Interviewer: What is the target, and where does the binder sit on it?

Designer: It is a RelE/ParE family toxin from a type II toxin-antitoxin system. The site runs from a loop near its N-terminus, along a strand, to a hydrophobic patch formed by that strand and nearby helices. A 74-residue minibinder covers it with a helix, a strand and loops. All structures and binding outcomes here are computed predictions, untested by experiment.

Interviewer: The target sequence is: MQQRDWLPISILFSDEFRKCLKHLVKKNSKIKADVQPIIDELQTGHFTGDRIPDVGHQVYKVRIKNSSSEKGKRSGYRLIYYVKDFQTVILLTLYSKSDQPDISTAQIKQIIRENEG

The starting binder, our current lead, is: MSEEIKEILKALRSILKELEEMKNSGSKGGVMFAIRDKDGKLIVSIDNWELDLDKAIKKVKKYIKEFEEKLKNQ

This is the structural model for those sequences.
């Protein structure tokens, strides 16, 4: 349906995401450019990545390549985002795979709770 | 024609609600979005990775007023 593809979608950033981005930009000056293709895809309504179950919300994890890293170290990023409704996506956190293991459902719930007050 | 304006207003009001909730909770997040018509033409744009919430709210309110005026002039 062409009308569904037209529907506007907002991308919002949580405070946690903004803090993480500021930290990571010091290590990878291209981080915004690495994230941008995912943002573009989300704005078309295509919710890419793996659904994270048992959070009580529509939450996804997507892998983002690190264009400024040496290849062969698997040093990419993971973006966690939350689809609040059909028109609103909230970027929850962004982290390097080398800095931490997989994020827990408890951590995700806390970030959502802090973003909503 | 007026249906498109109403859908744009609905999207803008939803964004405003989200931004005001973030501000009321003390959050310092941001917003990035674009509203395009069905031909892909850019109609509304907020594309600031480091957007101040107060500035974002003001800009969204300006767009809402603009489209409300367009709806009145039908």
């Amino acid at each position: 349906m062409q009308q569904r593809d037209w529907l506007p979608i907002s991308i919002l950033f949580s405070d946690e995401f903004r803090k993480c981005l500021k930290h990571l930009v010091k290590k990878n000056s291209k981080i915004k450019a690495d994230v941008q293709p995912i943002i573009d895809e989300l704005q078309t309504g295509h919710f890419t990545g793996d659904r994270i179950p048992d959070v009580g919300h529509q939450v996804y994890k997507v892998r983002i390549k690190n264009s400024s890293s040496e290849k062969g170290k698997r040093s990419g990023y993971r973006l966690i985002y939350y689809v609040k409704d059909f028109q609103t996506v909230i970027l929850l956190t962004l982290y390097s795979k080398s800095d931490q293991p997989d994020i827990s459902t408890a951590q995700i719930k806390q970030i959502i709770r802090e973003n909503e007050g | 024609m007026s249906e498109e304006i109403k859908e744009i207003l609905k999207a803008l009001r939803s964004i405003l609600k989200e931004l005001e909730e973030m501000k009321n909770s003390g959050s310092k997040g941001g917003v990035m979005f674009a509203i395009r018509d069905k031909d892909g033409k850019l109609i509304v744009s907020i594309d600031n990775w480091e957007l101040d919430l107060d500035k974002a709210i003001k800009k969204v309110k300006k767009y809402i007023k603009e489209f409300e005026e367009k709806l009145k002039n039908q």

What happens with the binder mutations G30→N/R36→V?

Designer: This mutant is predicted to bind worse. In the binder's strand, G30 makes a backbone hydrogen bond with target F13, and R36 makes one to target W6. The mutant has no reliable pose. Asparagine may crowd a spot suited to glycine, but the two effects cannot be separated.

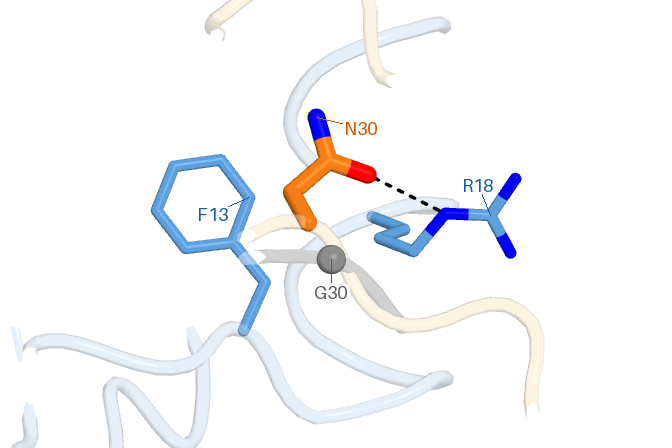
G30→N near target F13 and R18, with the old side chain gray, the new one orange and target residues blue. Throughout, dashed lines are the polar contacts of just the one model drawn; the text follows the consensus of the predictions, so the two can differ.

Interviewer: What about E18→V/M32→V?

Designer: Predicted binding is about the same. In the binder's first helix, V18 keeps contact with target L12 but loses the salt bridge to K84, along with a possibly offsetting repulsion from D85. Binder V32 preserves the backbone pairing with target I11 and the packing against F13 and I39, and now rests against I11 too.

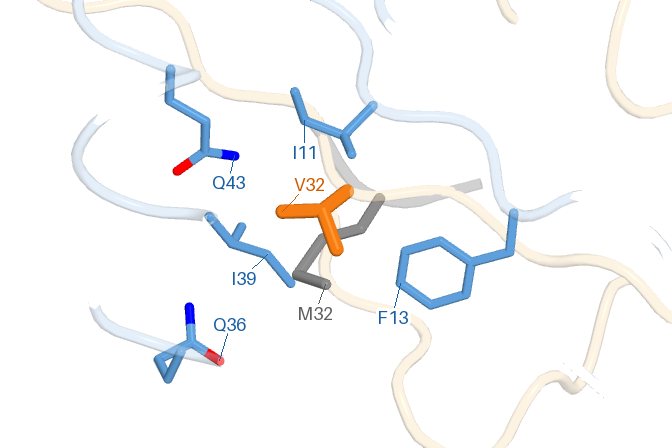
M32→V among target I11, F13, Q36, I39 and Q43.

Interviewer: And E4→G/I15→R, both in that helix?

Designer: The mutant is predicted to bind about as well as the current lead. Glycine gives up most of the contact with target W6, while arginine adds a hydrogen bond to target S10, where isoleucine only packed. Binder E7 also leaves W6, and binder E18 loses its salt bridge, so gains and losses may cancel.

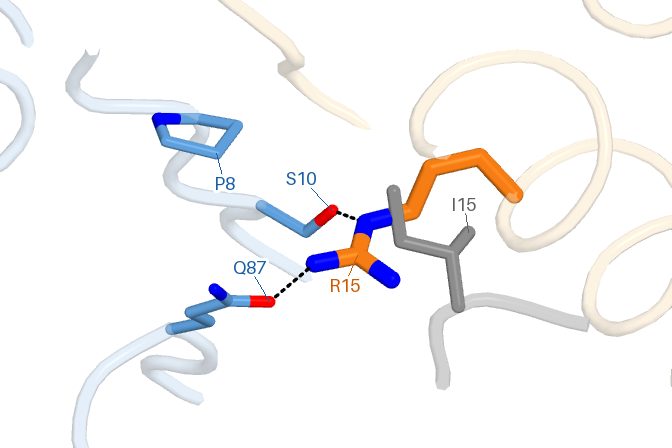
I15→R beside target P8, S10 and Q87.

Interviewer: How does E18→Q/G29→E fare?

Designer: It leaves predicted binding essentially unchanged. Binder Q18 trades contacts with target L12 and K84 for a hydrogen bond to S10. In a binder loop, E29 leans on target F13, which glycine only grazed. Again the salt bridge looks replaceable.

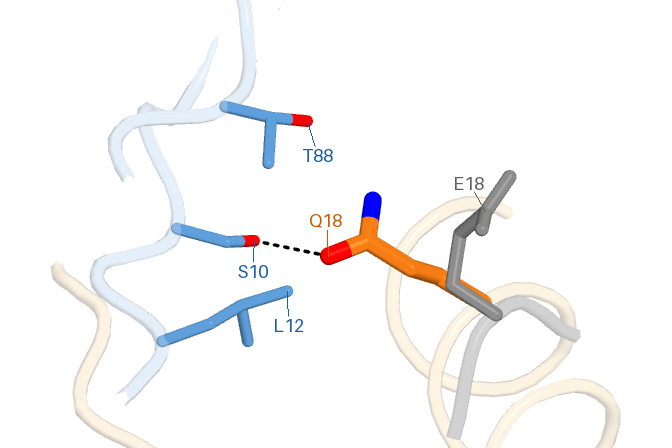
E18→Q near target S10, L12 and T88, with the old binder overlaid on the new pose.

Interviewer: What does V31→S do alone?

Designer: It is predicted to bind neither better nor worse, so the starting design remains the current lead. Serine touches target L12 from the binder's strand just as valine does, which suggests a smaller, polar side chain is enough in this setting.

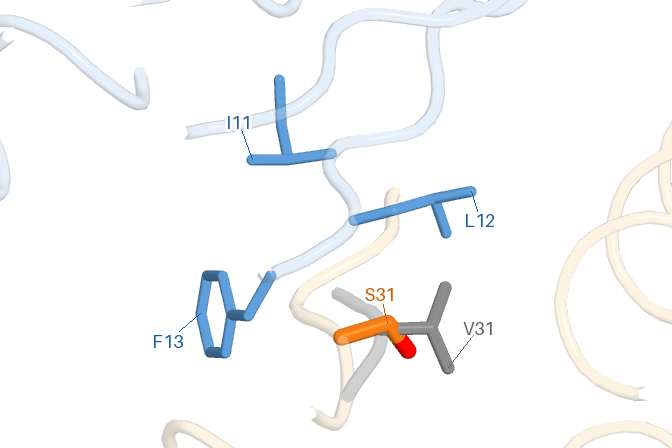
V31→S alongside target I11, L12 and F13.

Interviewer: And W49→F, in a binder loop?

Designer: This one is predicted to bind more tightly and becomes the current lead. The smaller ring keeps target F13, F17, L21 and K32 but no longer reaches V35 or I39. Elsewhere, binder F33 gains packing against target P8 and I9, while binder E7 leaves target W6. Phenylalanine may let the strand settle differently while still covering the hydrophobic patch.

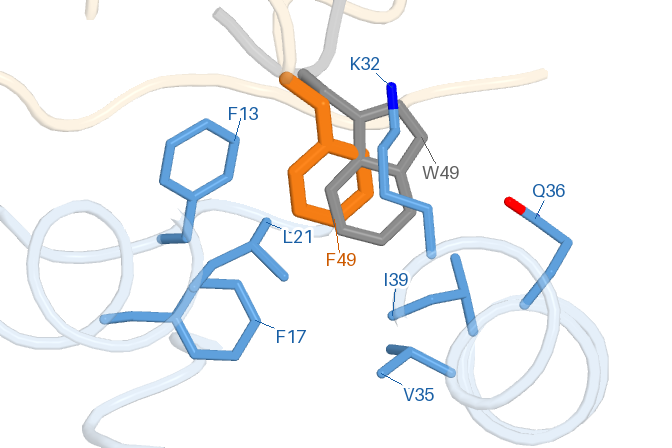
W49→F among target F13, F17, L21, K32, V35, Q36 and I39.

Interviewer: Building on that, what about A34→Q/R36→H?

Designer: The pair is predicted to bind more weakly. In the binder's strand, Q34 retains alanine's backbone hydrogen bond to target Q43. Binder H36 brushes target W6, whereas arginine has no stable contact in the current lead. These contacts do not explain the decline.

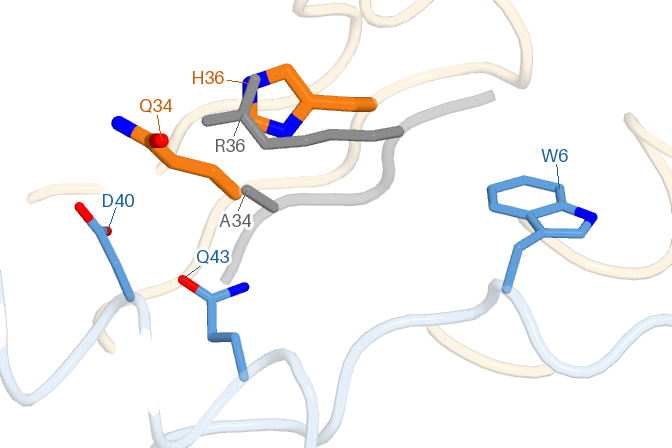
A34→Q/R36→H near target W6, D40 and Q43.

Interviewer: What comes of F33→H?

Designer: Histidine there is predicted to bind worse. The binder's phenylalanine lies against target P8, I9 and S10, and the mutant cannot be placed with confidence. A smaller, more polar ring probably replaces that packing poorly.

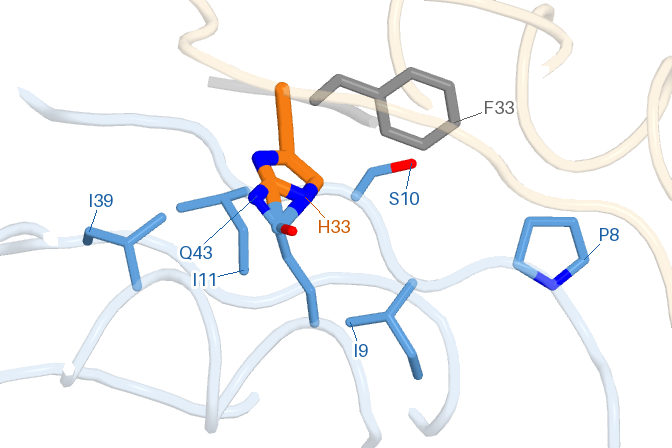
F33→H with target P8, I9, S10, I11, I39 and Q43.

Interviewer: And E4→K/N48→H?

Designer: Weaker binding is predicted, with no dependable pose. Binder E4 only skims target W6 from the helix, and binder N48 only skims target F13 from a loop. Such faint contacts offer no clear cause, and neither mutation can be singled out.

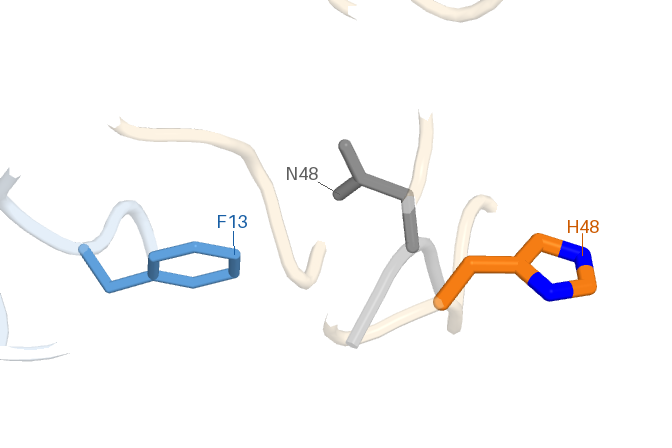
N48→H beside target F13.

Interviewer: How about E7→Y, in the first helix?

Designer: It is predicted to bind worse than the current lead. Binder E7 makes only glancing contact with target L7, and the mutant's placement is too uncertain to show what the larger aromatic side chain does.

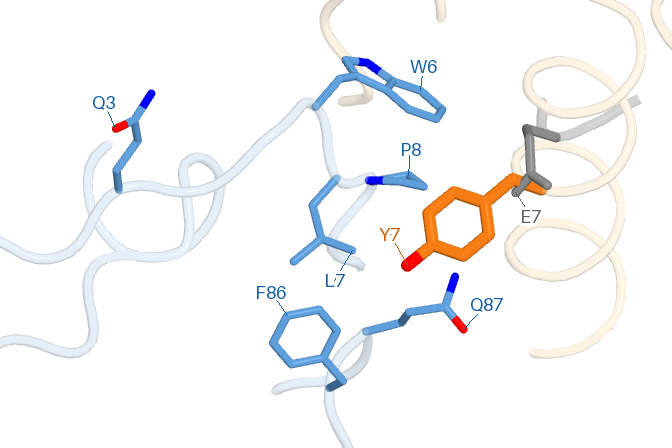
E7→Y near target Q3, W6, L7, P8, F86 and Q87.

Interviewer: What does G30→M give?

Designer: A mutant predicted to bind more weakly. Binder G30 pairs backbone to backbone with target F13, and methionine leaves no trustworthy pose. Together with the asparagine mutant, this suggests the chains approach too closely here to fit a sizeable side chain.

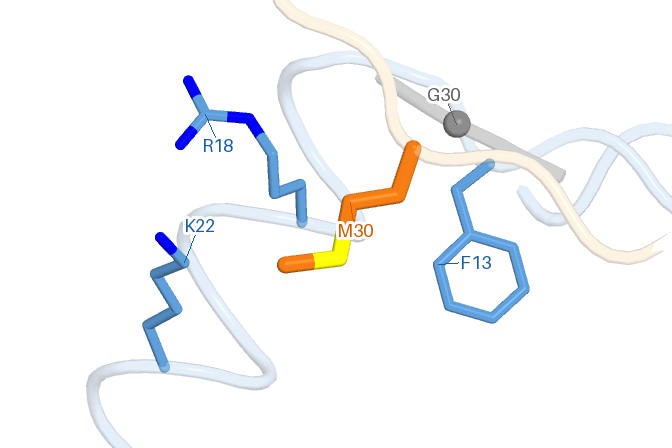
G30→M near target F13, R18 and K22.

Interviewer: And V31→S/E50→D?

Designer: Together they are predicted to bind worse, without a settled pose. Binder V31 touches target L12, and binder loop residue E50 forms a salt bridge with target K32. Aspartate keeps the charge but may be too short to reach. Serine alone was tolerated, though in the starting design, so the blame is uncertain.

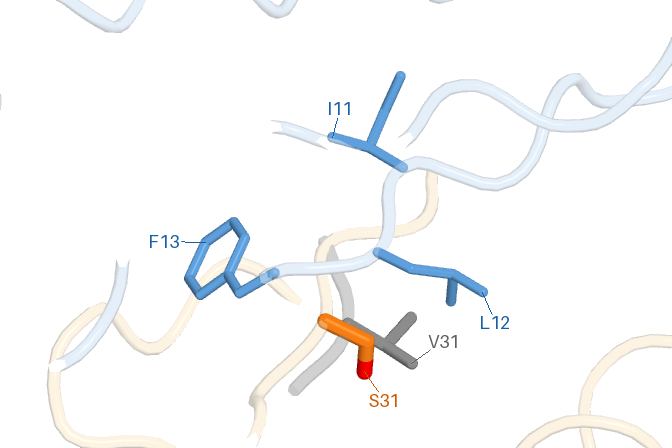
V31→S next to target I11, L12 and F13.

Interviewer: What happens with A34→P?

Designer: The prediction is weaker binding. Binder A34 makes a backbone hydrogen bond to target Q43, and no convincing pose emerges with proline. Proline lacks an amide hydrogen and restricts the backbone, so it may distort the strand.

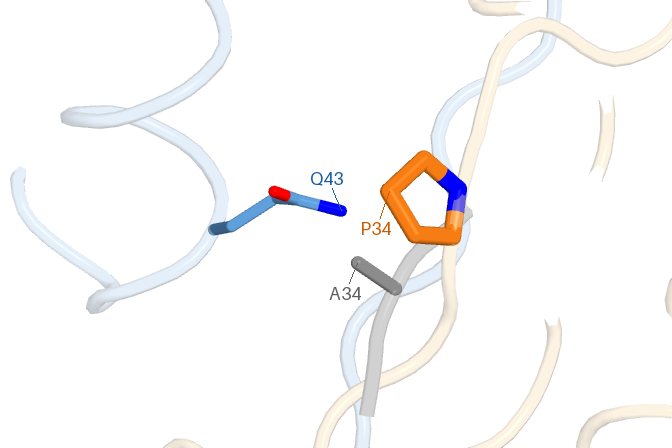
A34→P beside target Q43.

Interviewer: And the loop mutations D37→H/N48→V?

Designer: That mutant is predicted to bind worse, and its position on the target is unresolved. Binder D37 has no lasting target contact and binder N48 hardly meets target F13, so the contacts give no explanation. Aspartate and asparagine often stabilize turns, so the binder's own shape may suffer.

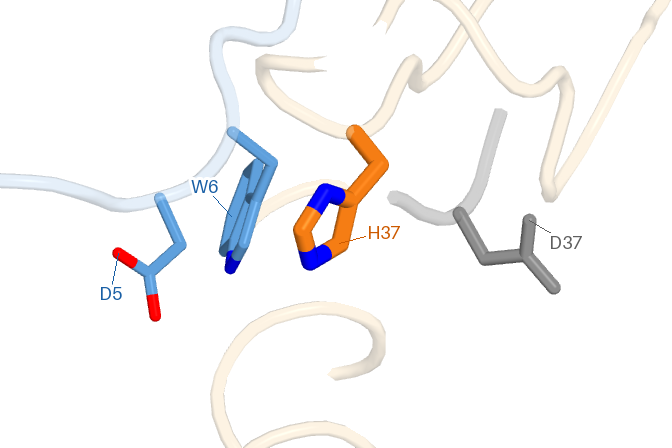
D37→H near target D5 and W6.

Interviewer: What about F49→W/L51→F?

Designer: It is predicted to bind better and takes over as the current lead. Binder W49 regains target V35 and I39 and adds a hydrogen bond to Q36. Binder L51 scarcely reached target R18, but F51 packs against F13, R18 and L21. Binder F33 loses target P8 and I9, yet two rings sharing the hydrophobic patch seem to outweigh that. With tryptophan restored, L51→F is the only difference from the start, so it accounts for the gain over that design.

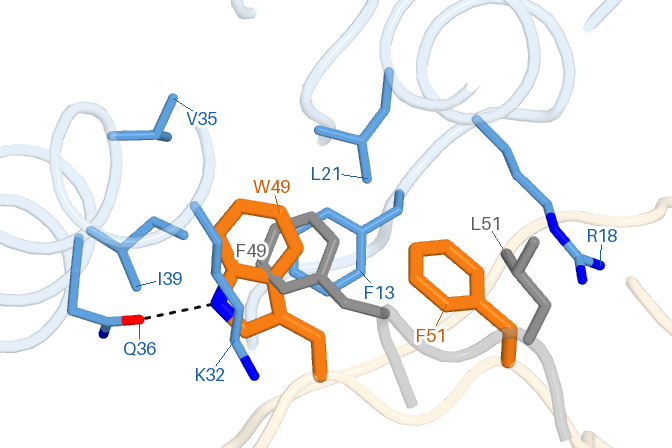
F49→W/L51→F among target F13, R18, L21, K32, V35, Q36 and I39.

Interviewer: From there, how does E7→Y/S14→Y do?

Designer: Tighter binding is predicted, and both helix mutations join the current lead. Where glutamate only grazed target L7, binder Y7 hydrogen bonds to the backbone of target W6 and L7 and packs against W6 and P8. Binder S14 had no steady partner, but Y14 reaches target D85 and Q87, hydrogen bonding to D85. Binder I15 loses contact with target S10.

Tyrosine offers both a ring and a hydroxyl, which plausibly suits these partly polar loops. Still, E7→Y alone hurt an earlier lead, so its value may depend on Y14 or the changed binder loop.

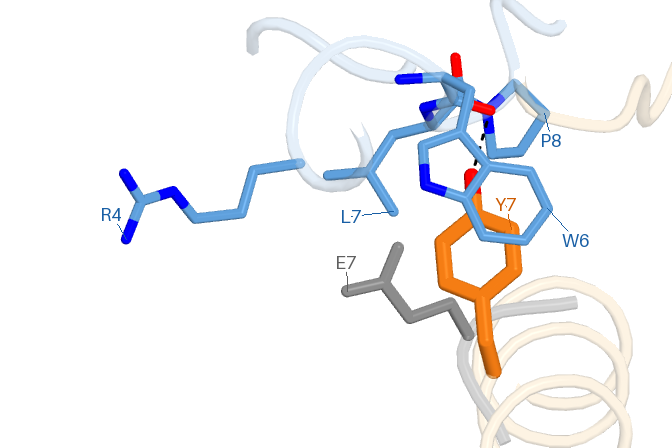
E7→Y beside target R4, W6, L7 and P8.

Interviewer: And V31→S/F33→H?

Designer: This mutant is predicted to bind far more weakly. Binder S31 still touches target L12, and binder H33 keeps target S10, even adding a hydrogen bond. But the pose shifts. Binder Y7 moves its packing from target W6 to R4, binder K10 and Y14 meet target L7, and both the hydrogen bond to target D85 and the salt bridge to K84 disappear. The earlier single mutants make histidine the likelier cause.

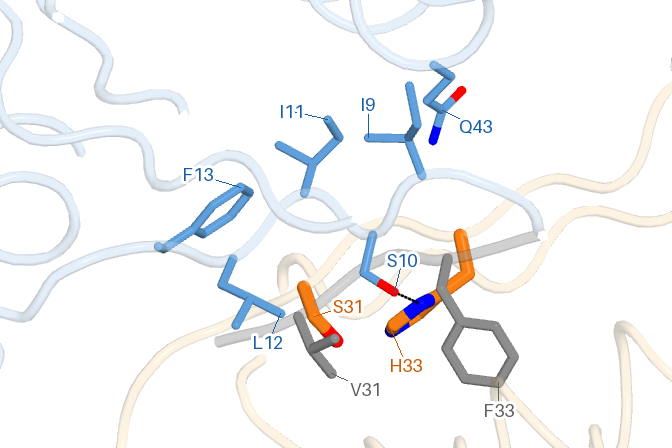
V31→S/F33→H with target I9, S10, I11, L12, F13 and Q43.

Interviewer: What does M32→S do?

Designer: It is predicted to bind far worse. Serine keeps the backbone pairing with target I11 and contact with F13. Binder N48 loses a hydrogen bond to target K32, while binder S27 gains one to target D15. Those changes hardly explain so large a drop. Since valine was tolerated in an earlier pair, the position probably needs nonpolar bulk.

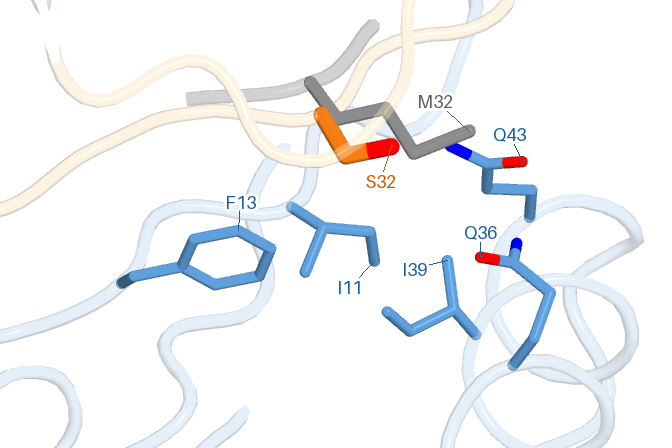
M32→S among target I11, F13, Q36, I39 and Q43.

Interviewer: Which design comes out best overall?

Designer: The one carrying E7→Y/S14→Y/L51→F. It is predicted to bind far better than the start, with a confidently modelled interface. Its sequence is: MSEEIKYILKALRYILKELEEMKNSGSKGGVMFAIRDKDGKLIVSIDNWEFDLDKAIKKVKKYIKEFEEKLKNQ

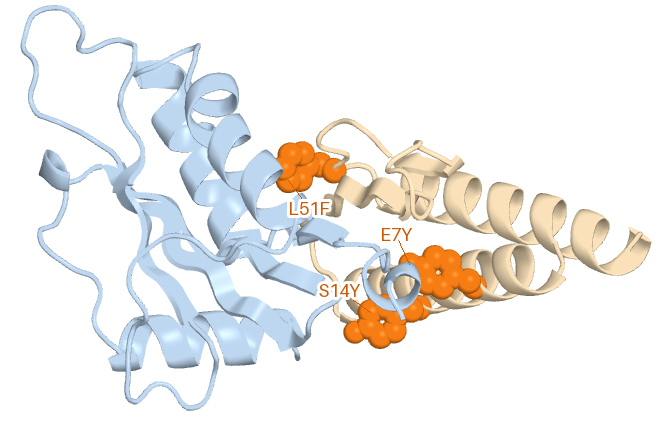
The final complex, with the target pale blue, the binder pale orange and the E7→Y/S14→Y/L51→F side chains as orange spheres.

Interviewer: So what does this target want from a binder?

Designer: The predictions favor a binder strand that pairs with the backbone of target I11 and F13, with glycine at 30, a hydrophobic side chain at 32 and phenylalanine at 33. On one side, they favor aromatic rings at binder 49 and 51, covering the patch around target F13 and L21. On the other, they favor tyrosines together at binder 7 and 14, reaching target W6 to P8 and target D85 and Q87.

Binder positions 15 and 18 look more forgiving. The predictions argue against a sizeable side chain at binder 30, serine at 32, histidine at 33 and proline at 34, and against gaining one hydrogen bond at the cost of shifting the whole pose.